How does an antibody grip a surface crowded with charges of both signs? This site, on a helix-turn-helix domain-containing protein from Clostridium perfringens, mixes acidic and basic side chains with a few nonpolar ones, and a binder must compensate each polar group it takes away from water. All structures and binding outcomes here are computed predictions, not measurements.

Target sequence: MDGYTYVRHDIIRNGNINTDAKFVYLNLAYLDGNENIKENQKKRLMELTNFSDKKIDKLLNDLIKIGYVQKCEYIKDSKKISYYDIKEEYKYHGEE

Starting antibody Fv: VH: QVQLVQSGAEVKKPGSSVKVSCKASGGSINKVPVHWVRQAPGQGLEYLGYIVIARGTINYNEKFKGRVTITADKSTSTAYMELSSLRSEDTAVYYCARNNKKYPYEPMAYWGQGTMVTVSS VL: DVVMTQSPLSLPVTLGQPASISCRSSQSLLTYDGDIFLYWFQQRPGQSPRRLIYKGSNRASGVPDRFSGSGSGTDFTLKISRVEAEDVGVYYCMQSRFQNYTFGQGTKLEIK

Predicted complex (target, then binder):
């Protein structure tokens, strides 16, 4: 089934970050728009990018340090689940 | 505009917990970030974290992670902030503040009236 | 965390005169889209903070045009062209580019 993933121009225009980090960001935007899989986010990122667990962790931390991504929590069935979220300022809201 | 109404002032003993509520009036705040900020008497503003109620997304200031718990009730459009193991230095006014609902996004565009929490022996 | 530094911390001003408040961030708040994730809030005595300036230079709804924000990168200024009695209070800058959101120390504006 065809679809679209929206990303703000900011990260596209940022020539100072690792291209692998941009690829992880793109896949975060895809997951955010297409599936509520917070429990399995890192596994899905590894599948989509073919990057190792350790590489994903490093690239996500890089995205946090430069201000695109935040580490967040989600509660499901009394269990705390940590995951990574694109900052609200960069999310697509449909009324821009 | 959707206004924020917070629960009333509280006086607490050291070691106890406090839970402050922040309820939408005249609409819903479920789809925008609701932030928690505190201000000790005569001091500046200190950020605690946010929730997006509709998504169940919570972000904490790492300084307070483990002592602050942010929750919500989606059906009543109410956010909660609970601070545990209270100490005298936690005496402050606790504010909730929400982003605006339309573009351009303004973080903390609307503030609740504040909740004074006093921790004393 | 990004450190936000305001100057001065206390600002006595003669009624009707201009006022200027500086805010400096330890990291750039300018994005590649040209957005500036810098905000100003006003807190009158005994009241909650209220929005004043968003994204560096935009006045929030209902804010008088005597207030203006300027600056980019790491250096920002809030100006009041002609101080009125109702402007007494504490002014805070805040950044939203980096986690965690951080505030300046506040600048207390008083009529002398």
């Amino acid at each position: 089934m065809d679809g679209y993933t929206y990303v703000r121009h900011d990260i596209i225009r940022n020539g100072n970050i690792n291209t692998d980090a941009k690829f992880v960001y793109l896949n975060l935007a895809y997951l955010d728009g297409n599936e509520n899989i917070k429990e399995n986010q890192k596994k899905r990122l590894m599948e989509l990018t073919n990057f190792s667990d350790k590489k994903i962790d490093k690239l996500l931390n890089d995205l946090i340090k430069i201000g695109y991504v935040q580490k967040c929590e989600y509660i499901k069935d009394s269990k705390k689940i940590s995951y990574y979220d694109i900052k609200e300022e960069y999310k697509y809201h449909g009324e821009e | 505009q959707v206004q924020l109404v917070q629960s009333g002032a509280e006086v607490k003993k050291p070691g106890s917990s406090v839970k402050v509520s922040c309820k939408a009036s005249g609409g819903s705040i479920n789809k925008v970030p609701v932030h928690w900020v505190r201000q000790a008497p005569g001091q500046g503003l200190e950020y605690l974290g946010y929730i997006v109620i509709a998504r169940g997304t919570i972000n904490y200031n790492e300084k307070f992670k483990g002592r602050v718990t942010i929750t919500a009730d989606k059906s009543t459009s109410t956010a909660y902030m609970e601070l545990s193991s209270l100490r005298s230095e936690d005496t402050a006014v606790y504010y909730c503040a929400r982003n605006n609902k339309k573009y351009p996004y303004e973080p903390m565009a609307y503030w609740g009236q504040g909740t004074m929490v006093t921790v004393s022996s | 965390d990004v450190v936000m530094t305001q100057s001065p911390l206390s600002l006595p001003v003669t009624l009707g005169q201009p006022a200027s408040i500086s805010c400096r961030s330890s990291q750039s708040l300018l994005t590649y889209d040209g957005d500036i994730f810098l905000y100003w809030f006003q807190q009158r005595p005994g009241q909650s903070p209220r929005r004043l300036i968003y994204k560096g230079s935009n006045r929030a709804s209902g804010v008088p045009d005597r207030f203006s924000g300027s600056g980019s990168g790491t250096d920002f200024t809030l100006k009041i062209s002609r101080v009125e009695a109702e402007d007494v209070g504490v002014y805070y800058c805040m950044q939203s580019r980096f986690q965690n959101y951080t505030f300046g120390q506040g600048t207390k504006l008083e009529i002398k």

H: and L: mark the antibody's heavy and light chains, and unprefixed residues belong to the target. Numbering is sequential along each chain. Each design modifies the parent sequence, the best so far.

## Design 1

Problem: What do H:Y103D and H:Y105W do in CDR-H3?

Solution: Predicted binding is about the same, and the parent sequence stays. H:Asp103 gives up tyrosine's contact with Glu96, while H:Trp105 keeps a ring against His93 and trades Glu88 for Glu89.

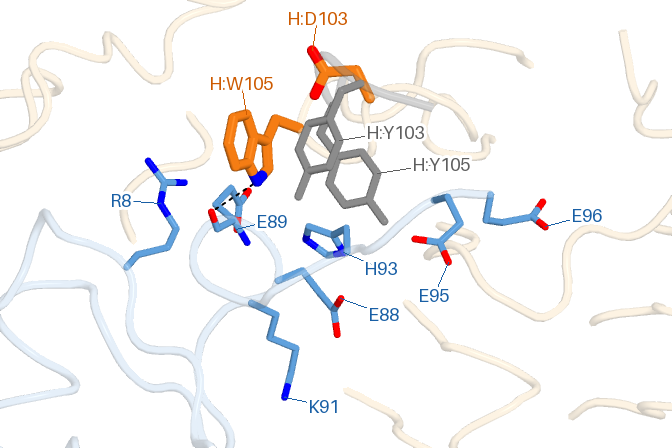
H:Y103D and H:Y105W near Glu88, Glu89, His93 and Glu96, with old side chains gray, new ones orange and target residues blue. The close-ups each come from a single predicted structure, whose polar contacts are dashed; the discussion ignores those that don't recur across predictions.

## Design 2

Problem: How do L:Y32L in CDR-L1 and L:R97Q in CDR-L3 fare?

Solution: Predicted affinity holds steady, and neither is kept. L:Leu32 touches Asp10, Asn14 and Tyr68 but loses tyrosine's hydrogen bonds. L:Gln97 adds one to the Lys65 backbone, possibly offsetting the loss.

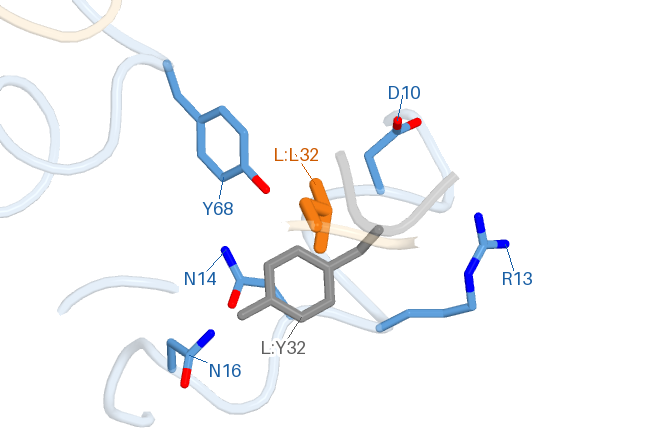
L:Y32L beside Asp10, Asn14, Asn16 and Tyr68.

## Design 3

Problem: What happens when H:Y105R joins L:Q99Y in CDR-L3?

Solution: Predicted binding is far weaker. In the parent sequence, H:Tyr105 rests against Glu88 and His93, and L:Gln99 against Gln70. The variant cannot be placed reliably on the target, so contacts offer no explanation.

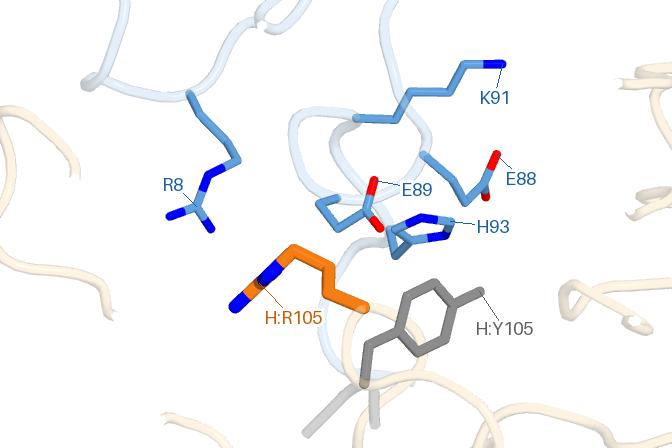
H:Y105R with Glu88, Glu89 and His93.

## Design 4

Problem: What about H:I58L in CDR-H2 with L:D35Y in CDR-L1?

Solution: The pair is predicted to destabilize the complex. H:Leu58 preserves the backbone hydrogen bond with Glu73. L:Tyr35 reaches Glu89 and Tyr90, but its loop neighbours L:Thr31 and L:Tyr32 lose their bonds to Asp10, which may be the cost.

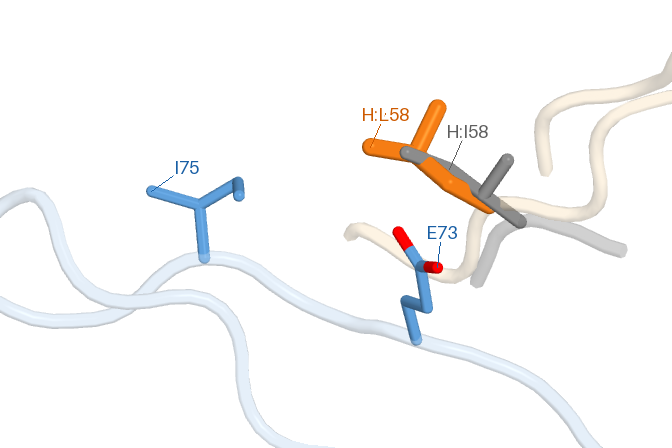
H:I58L beside Glu73 and Ile75.

## Design 5

Problem: What does L:T31I do in CDR-L1?

Solution: Predicted affinity increases, and this becomes the parent sequence. Threonine's hydrogen bond to Asp10 gives way to isoleucine packing against Ile66, Gly67 and Tyr68. Covering that patch probably pays more than a polar bond that competes with water. Nearby, L:Asp35 gains a salt bridge to Arg8, and L:Arg97 a hydrogen bond to the Ile66 backbone.

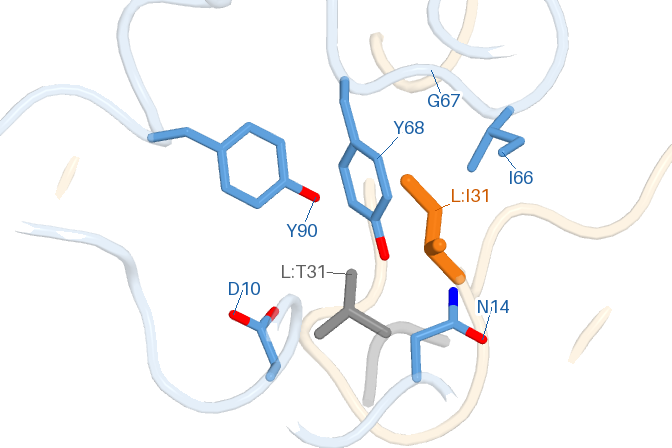
L:T31I among Asp10, Ile66, Gly67 and Tyr68.

## Design 6

Problem: How does CDR-L3 respond to L:S96Q?

Solution: Predicted binding barely changes, so serine stays. Both residues bond to Lys87 through their own backbone, a contact that needs no particular side chain.

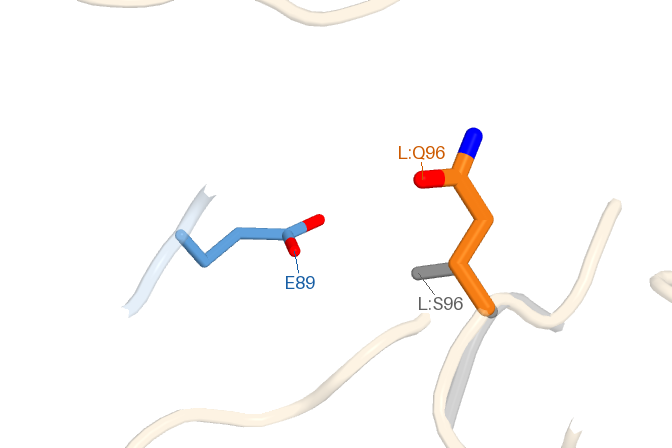
L:S96Q near Glu89.

## Design 7

Problem: What follows from H:R55L in CDR-H2?

Solution: Predicted affinity decreases sharply. Despite sitting near positive Lys91, H:Arg55 forms salt bridges with Asp85 and Glu88. Leucine only grazes Lys38 and Tyr74, and losing those charge pairs is the likely cause.

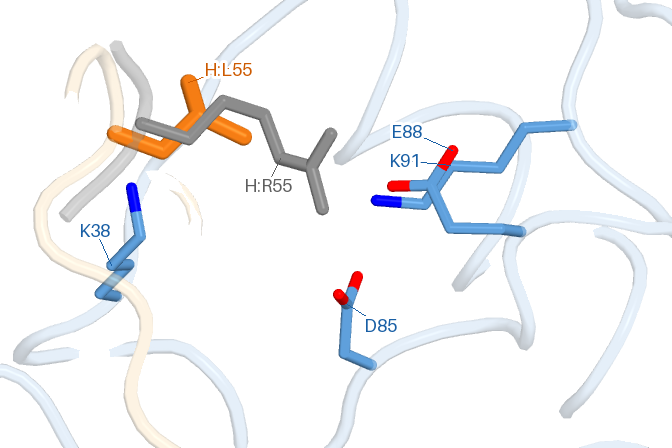
H:R55L with Lys38, Asp85, Glu88 and Lys91.

## Design 8

Problem: How does L:F37L fare in CDR-L1?

Solution: It is predicted to destabilize the complex greatly. The phenylalanine ring lies against Glu89 and Tyr90, whereas leucine hardly reaches the target. The loop's salt bridges to Arg8 and Arg13 also disappear, so the cost may extend beyond the ring.

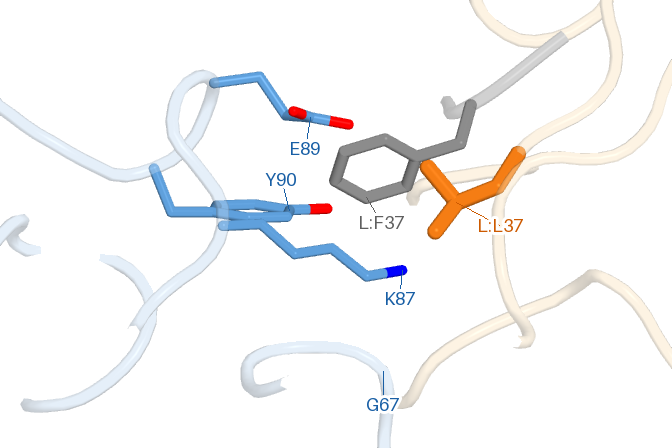
L:F37L near Gly67, Lys87, Glu89 and Tyr90.

## Design 9

Problem: What does L:Y101S do in CDR-L3?

Solution: Predicted binding is weaker. L:Tyr101 only brushes Gln70 and Glu89, and serine makes no lasting contact. However, H:Tyr105 and L:Phe37 both lose packing against Glu89, suggesting that the tyrosine supports neighbouring rings.

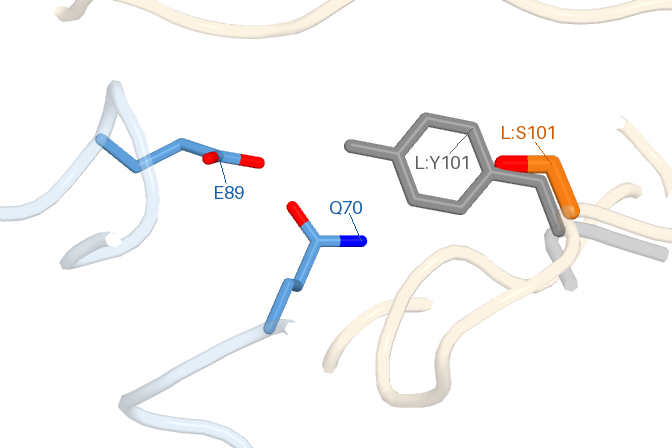
L:Y101S near Gln70 and Glu89.

## Design 10

Problem: What happens with the isomer swap L:I31L?

Solution: Predicted affinity decreases steeply. Leucine leaves Ile66, Gly67 and Tyr68 for Asp10 and Tyr90, and L:Asp33 ends up near the like charge of Asp10. Hydrophobicity alone seems insufficient: isoleucine, branching closer to the backbone, probably fits the patch better.

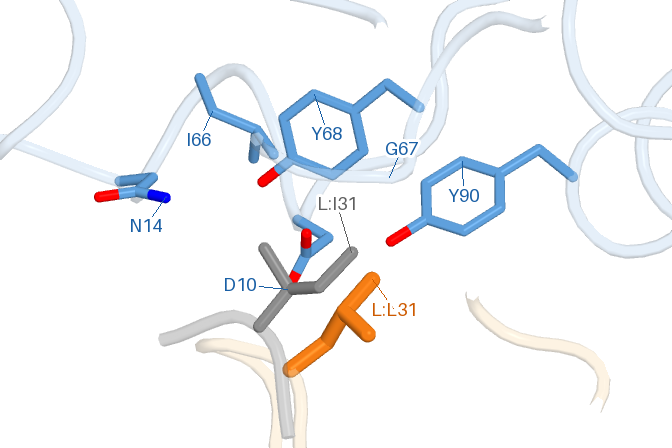
L:I31L among Asp10, Ile66, Gly67, Tyr68 and Tyr90.

## Design 11

Problem: What do L:F37N and L:S96T do together?

Solution: Predicted binding is roughly unchanged, and neither is kept. L:Thr96 retains the backbone bond to Lys87, while L:Asn37 scarcely meets Glu89 and Tyr90. As with L:F37L, the Arg8 and Arg13 salt bridges go. A new bond from L:Asp35 to Tyr90 may compensate, but the contacts do not fully explain the different outcome.

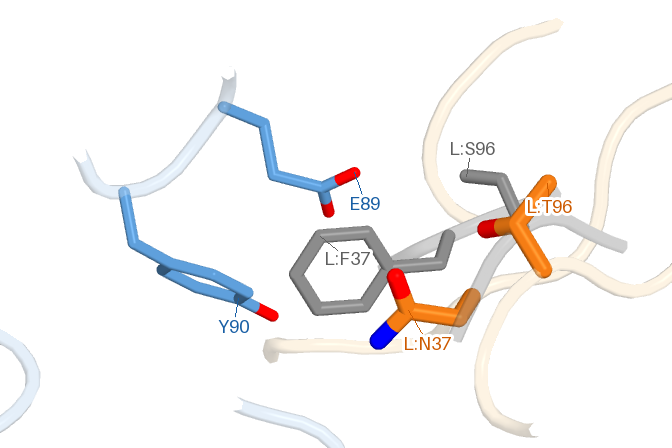
L:F37N and L:S96T beside Glu89 and Tyr90.

## Design 12

Problem: How do H:R55K and L:F37R fare?

Solution: Together they are predicted to destabilize the complex. L:Arg37 preserves the packing and adds a salt bridge to Glu89 and a hydrogen bond to Tyr90. H:Lys55, though, trades Asp85 and Glu88 for Asp32. Lysine may bridge acids less well than arginine's broad tip, but either substitution could be responsible.

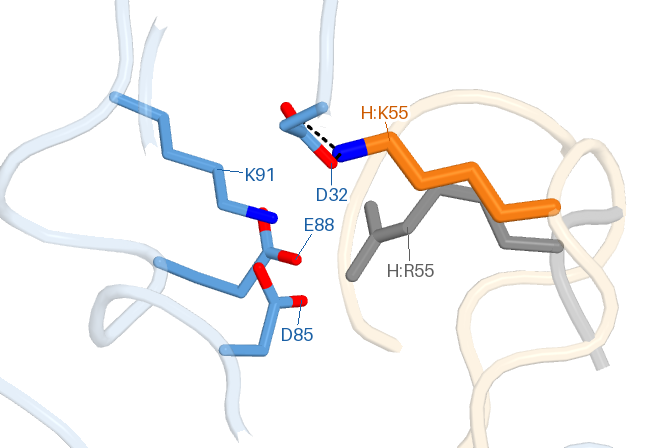
H:R55K with Asp32, Asp85, Glu88 and Lys91.

## Design 13

Problem: What does H:Y105W do alone?

Solution: Predicted affinity stays level, and tyrosine remains. Tryptophan keeps the Glu89 contact but drops Glu88, so the larger ring appears tolerated without adding anything.

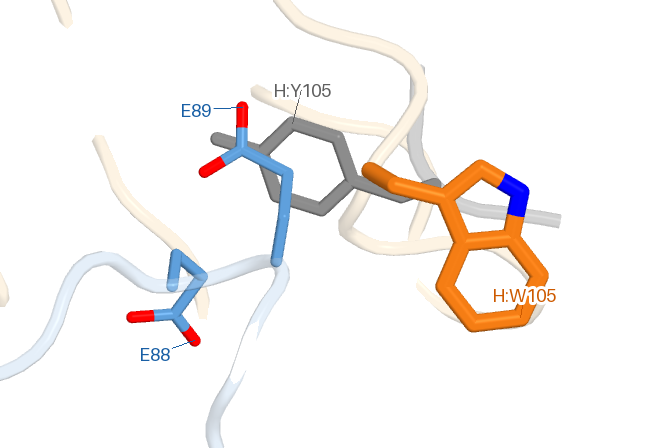
H:Y105W beside Glu88 and Glu89.

## Design 14

Problem: What about H:P33T in CDR-H1 with the reversion L:I31T?

Solution: Predicted binding is much weaker. H:Thr33 loses proline's contact with Glu88, and L:Thr31 lets go of Ile66, Gly67 and Tyr68. Design 5 suggests that the reversion contributes, though proline's share is not isolated.

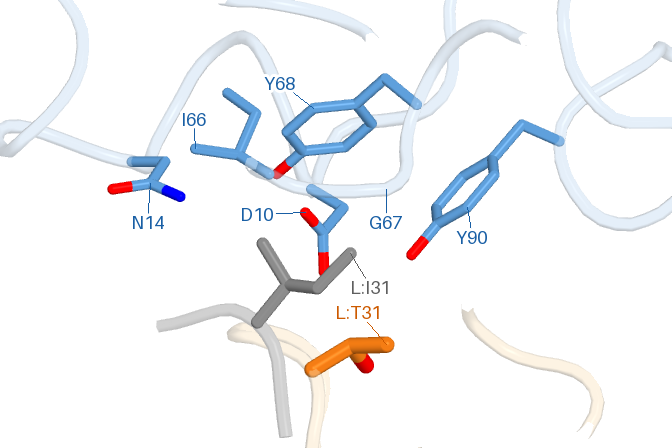
L:I31T among Asp10, Ile66, Gly67, Tyr68 and Tyr90.

## Design 15

Problem: What happens when H:N59L in CDR-H2 joins L:S96K?

Solution: The pair is predicted to stabilize the complex, and both enter the parent sequence. H:Leu59 exchanges a hydrogen bond to the Lys71 backbone for packing against Gln70 and Cys72. L:Lys96 keeps its backbone bond to Lys87 and adds a salt bridge to Glu89, which the neutral residues tried there cannot make. Either gain could matter, and together they apparently outweigh H:Arg55 losing Glu88.

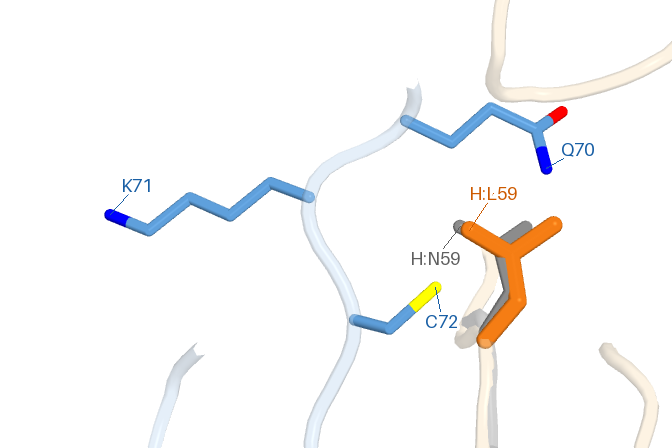
H:N59L beside Gln70, Lys71 and Cys72.

## Design 16

Problem: What do H:R55N and L:Q99Y do together?

Solution: Predicted affinity decreases greatly, with no dependable model of the complex. In the parent sequence, H:Arg55 pairs with Asp32 and Asp85, and L:Gln99 bonds to the Lys71 backbone. Asparagine cannot form those salt bridges, but L:Q99Y also appears in design 3, so both are suspects.

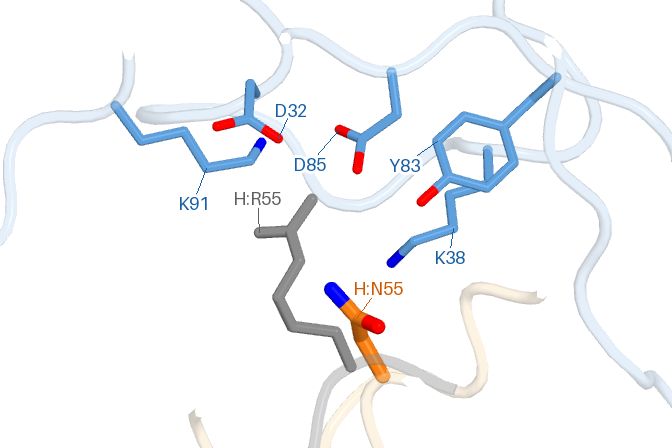
H:R55N, overlaid on the parent's pose, near Asp32, Lys38 and Asp85.

## Design 17

Problem: How does CDR-L1 respond to L:Y32T?

Solution: Predicted binding is weaker. Tyrosine spans Arg13, Asn14 and Asn16, while threonine reaches only Asn14. Since leucine is tolerated in design 2, albeit in another context, size may matter more than aromaticity.

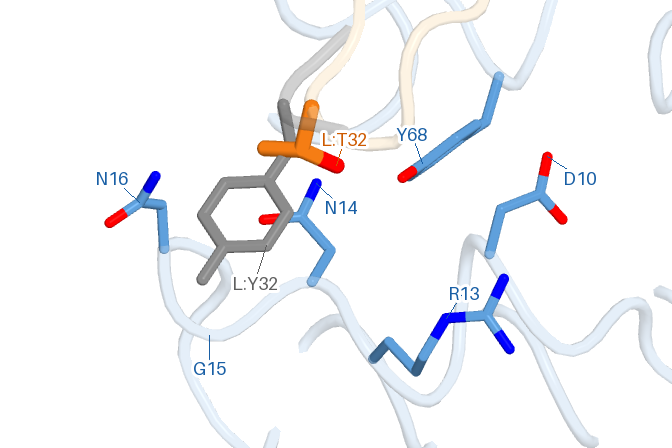
L:Y32T beside Arg13, Asn14 and Asn16.

## Design 18

Problem: What follows from L:R97N?

Solution: It is predicted to destabilize the complex severely, and the variant's placement is uncertain. L:Arg97 bonds to the Ile66 backbone and, through its own backbone, to Lys87. Asparagine may be too short to reach the target's main chain, as arginine does here and glutamine does in design 2.

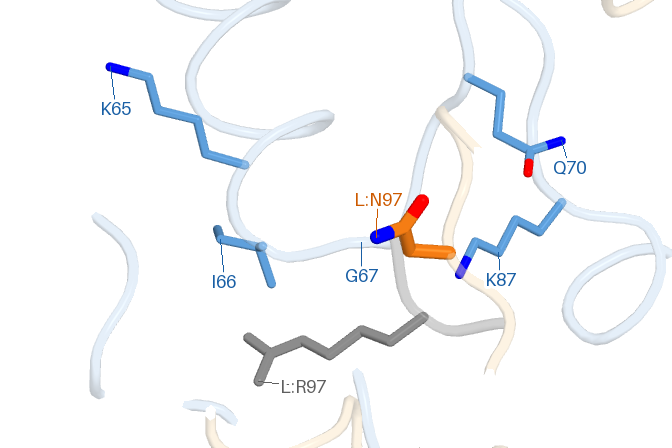
L:R97N, overlaid on the parent's pose, near Lys65, Ile66 and Lys87.

## What the target wants

The best overall is design 15, carrying L:T31I, H:N59L and L:S96K. Its predicted binding is far stronger than the starting antibody's, and its interface is modelled with confidence.

Final sequence: VH: QVQLVQSGAEVKKPGSSVKVSCKASGGSINKVPVHWVRQAPGQGLEYLGYIVIARGTILYNEKFKGRVTITADKSTSTAYMELSSLRSEDTAVYYCARNNKKYPYEPMAYWGQGTMVTVSS VL: DVVMTQSPLSLPVTLGQPASISCRSSQSLLIYDGDIFLYWFQQRPGQSPRRLIYKGSNRASGVPDRFSGSGSGTDFTLKISRVEAEDVGVYYCMQKRFQNYTFGQGTKLEIK

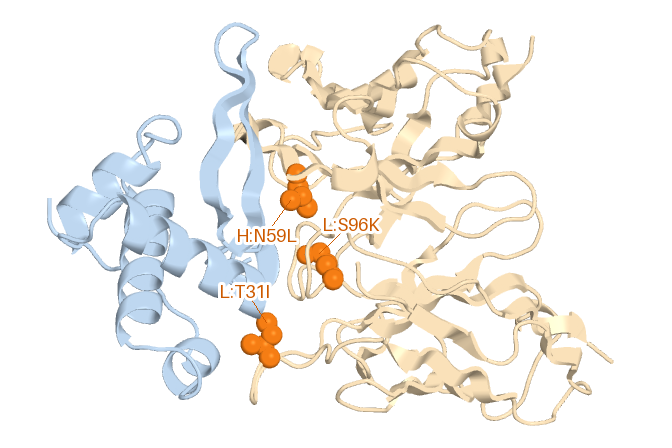
The final complex, with the target pale blue, the binder pale orange and side chains that differ from the start as orange spheres.

The predictions favor well-fitted nonpolar contacts surrounded by matched charges. The clearest preferences are L:Ile31 against Ile66, Gly67 and Tyr68, H:Arg55 among the acids around Asp85, and a long hydrogen-bond donor such as L:Arg97 near the Ile66 backbone. H:Leu59 against Gln70 and Cys72 and L:Lys96 opposite Glu89 are favored as a pair.

They also favor keeping bulk at L:Tyr32 and L:Tyr101, while H:Tyr105 can become tryptophan. L:Phe37 is the safer choice beside Glu89 and Tyr90, although asparagine is tolerated alongside L:S96T. The predictions argue against leucine in place of L:Ile31, L:Phe37 or H:Arg55, against shortening L:Arg97 to asparagine and, less certainly because it is never tested alone, against L:Q99Y.